Student: The target is a GIY-YIG domain-containing protein from Thioalkalivibrio.

Target sequence: MIVASPQPWYVYLLECRGARVYTGVTPRLEARLAAHRAGRGARFTRMYPPEQLLGAKVFPGHGEALREEQRIKRLPPAEKRRLAATWKRQNDGPEGTLDHEA

Starting minibinder: MSRRLVRRMFELMLEKLRQASPERAERFERYVREKGVDSLTIDDLRDFYDEHKDFFFAHAGLLWEDLLAEAER

Here is the predicted structure of the unmutated complex.
Amino acid sequence: MIVASPQPWYVYLLECRGARVYTGVTPRLEARLAAHRAGRGARFTRMYPPEQLLGAKVFPGHGEALREEQRIKRLPPAEKRRLAATWKRQNDGPEGTLDHEA
Amino acid sequence: MSRRLVRRMFELMLEKLRQASPERAERFERYVREKGVDSLTIDDLRDFYDEHKDFFFAHAGLLWEDLLAEAER
Repeated sequence: MIVASPQPWYVYLLECRGARVYTGVTPRLEARLAAHRAGRGARFTRMYPPEQLLGAKVFPGHGEALREEQRIKRLPPAEKRRLAATWKRQNDGPEGTLDHEA
Repeated sequence: MSRRLVRRMFELMLEKLRQASPERAERFERYVREKGVDSLTIDDLRDFYDEHKDFFFAHAGLLWEDLLAEAER
């Protein structure tokens, strides 16, 4: 591959209406989340509006992120939620931080 | 989604595909013909995009959000 990308790629899990979980990939997480909130992200998140980001994991390239996205999409919602919670704990600052202060 | 936006998204996606991969452009044209150009929806376009994300991601300027923004201009 001749492309070298300095930017990270994110696999993210988004909680949607009705306890549904959307799995996606993007190099620009905030822009992608904004598109979902605006009803321009996907049919799924238009039908089931996003309610919160459950978690996101960083990958060095889009190939790795896409492979992980495909694997995660097949998981039951409960497993997706567990996985996202693991990512959030790994990505937050000091260990033991629960959800941040309101 | 407006029919104008859907048409502009289709045209934009086709242009980008033709520039990078004649084979994928031909697949896209066949896909759209099978759906019916007059019945085409933004969801149909998103479905094609999702099926070919490896290609669209490899071309940094072909992110869904960027395509939408350009199509609305």

Tutor: All structures and binding outcomes here are computed predictions, not laboratory measurements.

Student: What does I42V do in the binder's third helix?

Tutor: I42 has no consistent contact with the target. The variant is inferior to the starting design by the score and cannot be placed confidently on the target. The contacts don't explain why.

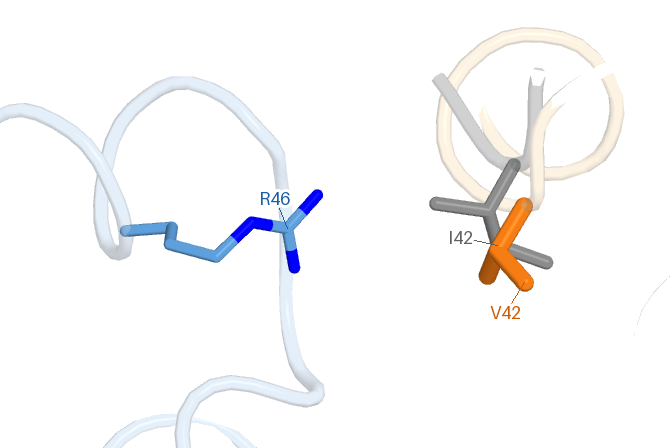
Binder substitution I42V is shown with target R46, with the old side chain gray, the new one orange and the target blue. The close-ups each come from a single predicted structure, whose polar contacts are dashed; the discussion ignores those that don't recur across predictions.

Student: And A58S, in the same helix?

Tutor: A58 only grazes target H62. Serine is expected to give a weaker binder, with no reliable bound arrangement. Its lower tendency to form helices may contribute.

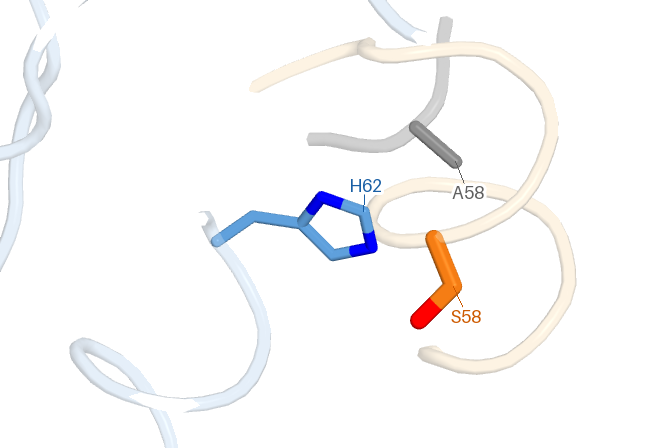
A58S is shown with target H62.

Student: What about D66M, in the fourth helix?

Tutor: D66 forms a salt bridge with target R28. By the score, this variant is far inferior, and its placement is uncertain. Methionine is neutral, so losing the charge pair is the likely cost.

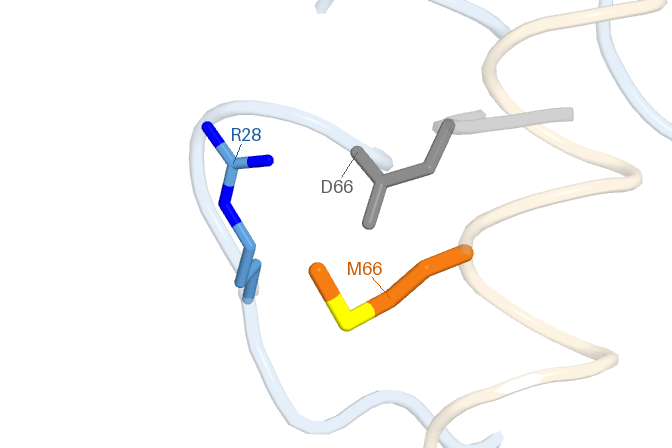
D66M appears with target R28.

Student: How does W64Y fare nearby?

Tutor: W64 hydrogen-bonds to the backbone of target R40. A weaker binder is expected, and no dependable pose emerges. Tyrosine can also donate a hydrogen bond, but probably not from where tryptophan holds its ring NH.

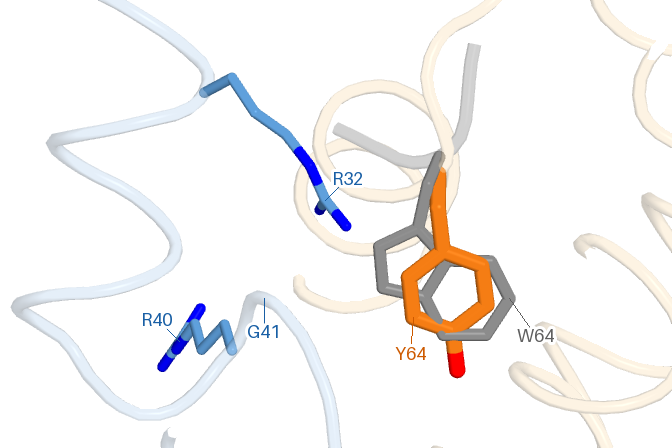
W64Y is overlaid on the earlier design's pose, with target R32, R40 and G41.

Student: What happens with D43E, in the third helix?

Tutor: Binder D43 rests against target R43 and forms a salt bridge with target R46. Glutamate is inferior by the score, so the start remains the running best. The variant's position is unresolved, but the charge is unchanged, which suggests that the extra length fits poorly.

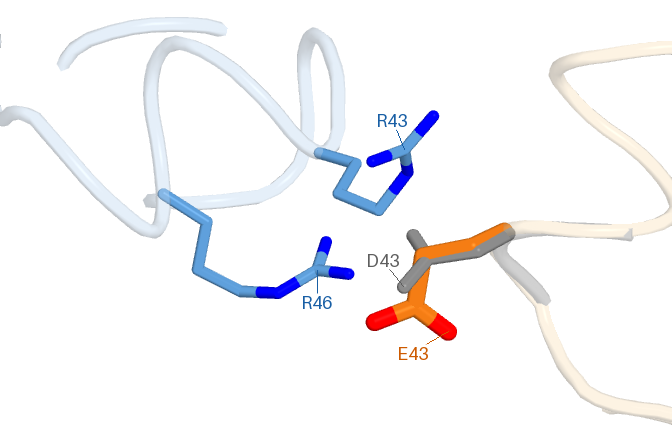
D43E is overlaid on the earlier design's pose, with target R43 and R46.

Student: And L68W, in the fourth helix?

Tutor: L68 hardly reaches target R40. This variant is expected to be a much stronger binder and becomes the running best. W68 lies against R40, while binder R46 gains contact with target A42. The broad ring plausibly offers arginine more packing surface, and perhaps a cation–pi attraction between its electrons and the positive charge.

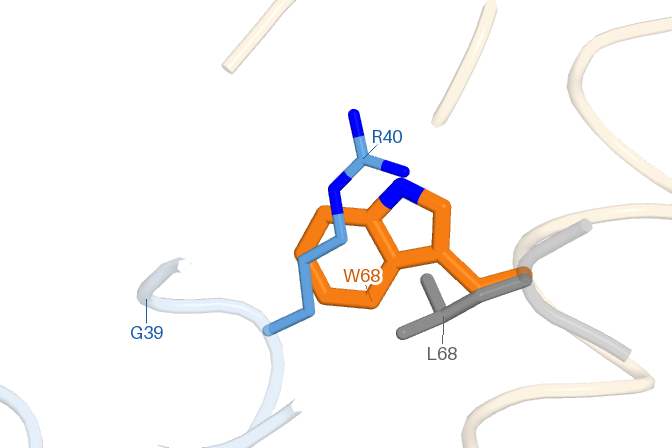
L68W is shown with target G39 and R40.

Student: With W68 carried forward, what does L63V do?

Tutor: L63, in the loop before the fourth helix, sits against target P27. Valine is far inferior by the score, leaving no trustworthy pose. It is still hydrophobic, but may be too short to reach the proline ring.

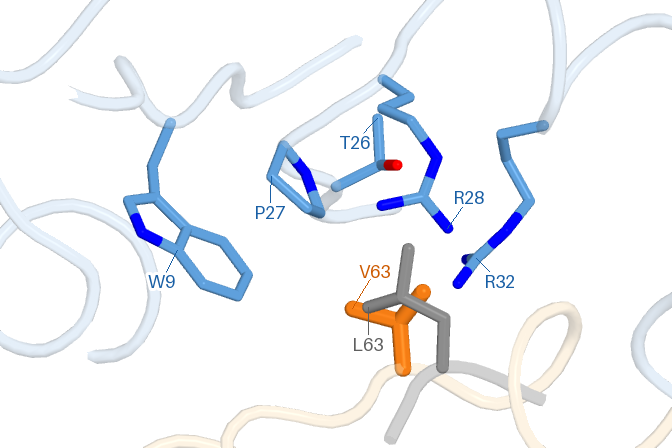
L63V appears with target W9, T26, P27, R28 and R32.

Student: What about F57V, in the third helix?

Tutor: F57 nestles among target W9, V25, H62 and L66. The expectation is a much weaker binder. Valine keeps only W9, although binder A58 and W64 gain packing against target H62 and G41, respectively. A small side chain apparently cannot fill this largely hydrophobic patch as the phenyl ring does.

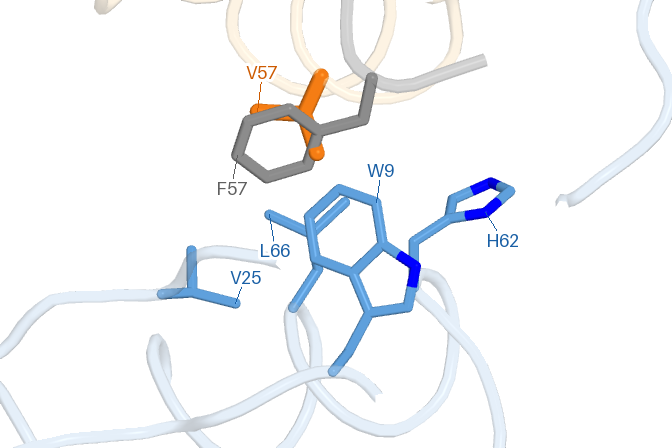
F57V is shown with target W9, V25, H62 and L66.

Student: And D54S, one turn earlier?

Tutor: D54 only brushes target H62 and L66. The variant is about level by the score, so the running best keeps aspartate. Serine makes the same marginal contacts, suggesting that this charge contributes little.

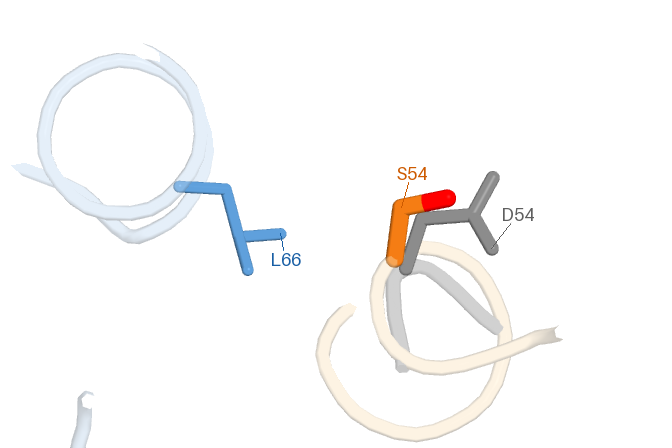
D54S appears with target L66.

Student: How does R46E turn out, also in the third helix?

Tutor: Binder R46 hydrogen-bonds to target Y22 and touches A42, but lies near the target's positive R32. Glutamate is superior by the score and joins W68 in the running best. E46 contacts target A42 and R43, hydrogen-bonds to the R43 backbone and forms a salt bridge with target R46. Binder D43 also gains a backbone hydrogen bond with target R43. Reversing the charge probably trades repulsion for attraction in this arginine-rich region.

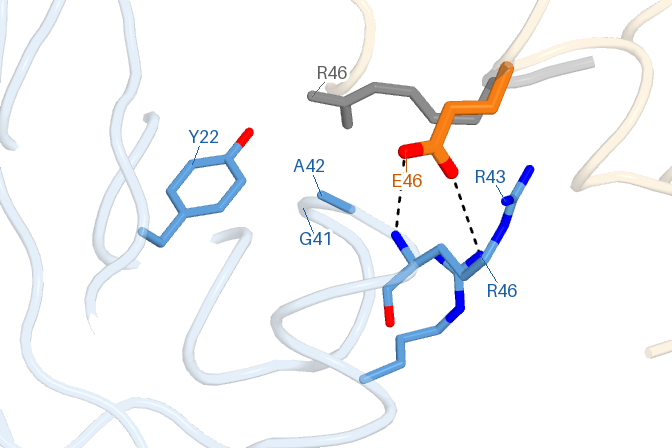
Binder R46E is shown with target Y22, G41, A42, R43 and R46.

Student: What does E46W do at that same position?

Tutor: It removes the glutamate, with its salt bridge to target R46 and hydrogen bond to R43. The variant is expected to be a stronger binder, so the running best now carries W46 and W68. W46 spreads across target R32, A42 and R43. Binder D44 takes over from D43 in a salt bridge to target R43, D43 loses its backbone hydrogen bond, and W64 bonds to the target's R40 backbone. Broad packing against the arginines seems to outweigh the lost polar contacts, even with binder D50 now near the like-charged target E69.

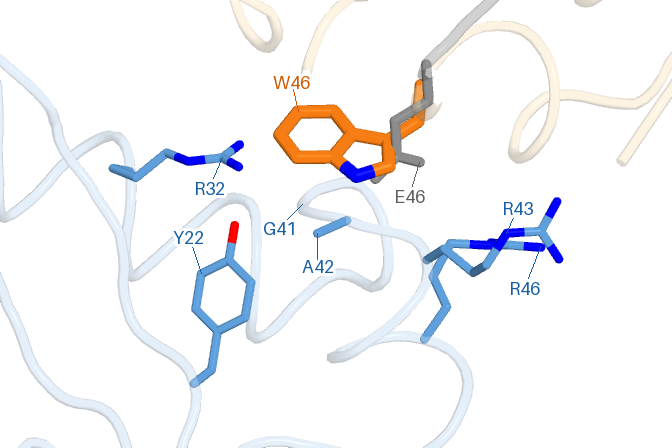
E46W appears with target Y22, R32, G41, A42, R43 and R46.

Student: And W46Q?

Tutor: This replaces the ring spanning target R32, A42 and R43. By the score, glutamine is inferior. It hydrogen-bonds to target R46 and the G41 backbone, but keeps only the A42 packing. The salt bridge to target R43 returns from binder D44 to D43, and W64 loses its packing against target G41. Again, surface coverage appears to be worth more here than hydrogen bonds.

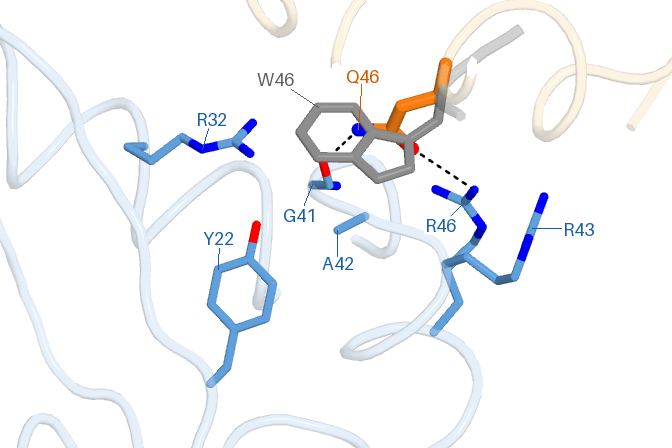
W46Q is shown with target Y22, R32, G41, A42, R43 and R46.

Student: What about K53Y, further along that helix?

Tutor: K53 leans on target L66 and pairs with E69, though the target's positive K73 is close. Tyrosine is expected to make a much weaker binder. It touches target V25 and L66 but loses the salt bridge. Binder W46 also loses its packing against target R32 and R43, and D43 replaces D44 in pairing with R43. The cost may combine the missing charge with a disturbance across the interface.

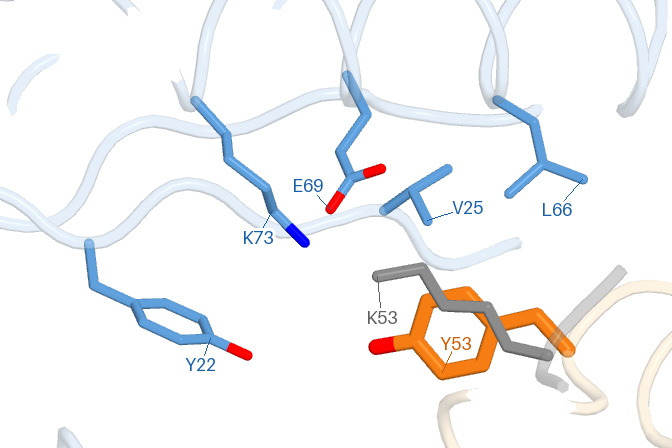
K53Y appears with target Y22, V25, L66, E69 and K73.

Student: How does W46Y compare with the running best?

Tutor: There, W46 covers target A42, R32 and R43. Tyrosine comes out inferior by the score. It retains only A42, so being aromatic seems insufficient; reaching both arginines probably takes the larger double ring.

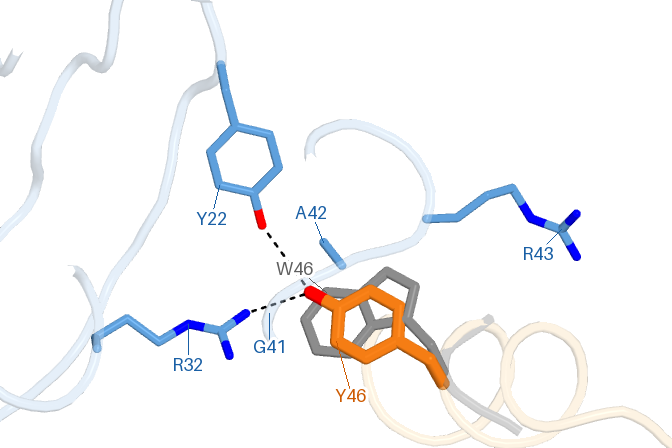
W46Y is shown with target Y22, R32, G41, A42 and R43.

Student: And E65S, in the fourth helix?

Tutor: E65 forms salt bridges with target R28 and R32 and lies along R32. A far weaker binder is expected, without a convincing bound pose. Short, neutral serine presumably cannot engage either arginine in the same way.

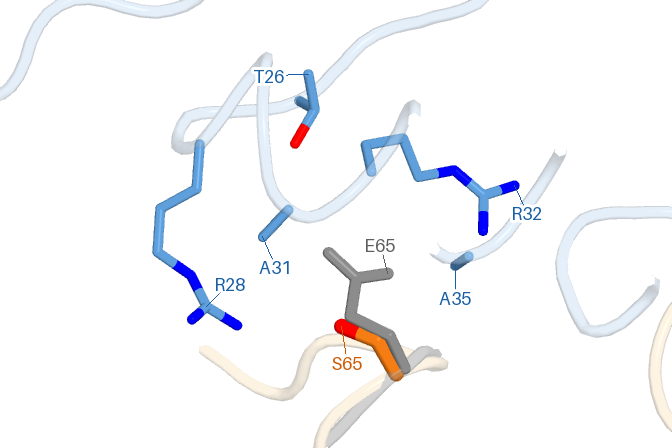
E65S is overlaid on the earlier design's pose, with target T26, R28, A31, R32 and A35.

Student: What does L63N do in the loop?

Tutor: In the running best, L63 contacts target P27 and R28. Asparagine is far inferior by the score. It hydrogen-bonds to R28 but gives up the packing, and binder E65 loses its salt bridge to R28, while K53 gains contact with target V25. Together with valine's result, this suggests that the site needs both leucine's reach and its nonpolar surface.

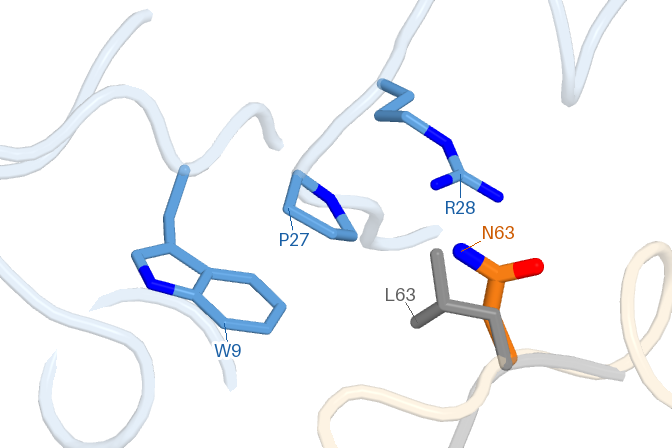
L63N appears with target W9, P27 and R28.

Student: Which design is best overall?

Tutor: R46W+L68W is far superior to the start by the score, and its interface is predicted with confidence.

Its sequence is: MSRRLVRRMFELMLEKLRQASPERAERFERYVREKGVDSLTIDDLWDFYDEHKDFFFAHAGLLWEDLWAEAER

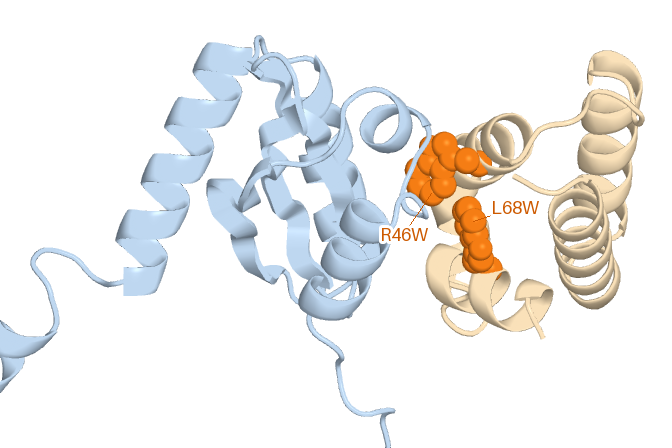
The final complex shows the target in pale blue and the binder in pale orange, with the R46W+L68W side chains as orange spheres.

Student: So what does this target want from a binder?

Tutor: The predictions favor meeting its arginines with both broad rings and acids. Tryptophans suit binder position 46, across target R32, A42 and R43, position 68, against target R40, and position 64, at the R40 backbone. Around them, binder D43, D44, D47, E65, D66 and E72 form salt bridges, though D44, D47 and E72 are not tested by substitution.

They also favor a bulky hydrophobic side chain like phenylalanine at binder position 57, leucine at 63 against target P27, and a positive lysine at 53 opposite target E69. Position 54 tolerates serine. The binder changes to avoid are removing the charge at 53, 65 or 66, lengthening D43, shrinking 46, 57, 63 or 64, and putting arginine at 46 beside target R32. Even I42 and A58, with little target contact, are predicted to do better than their close replacements.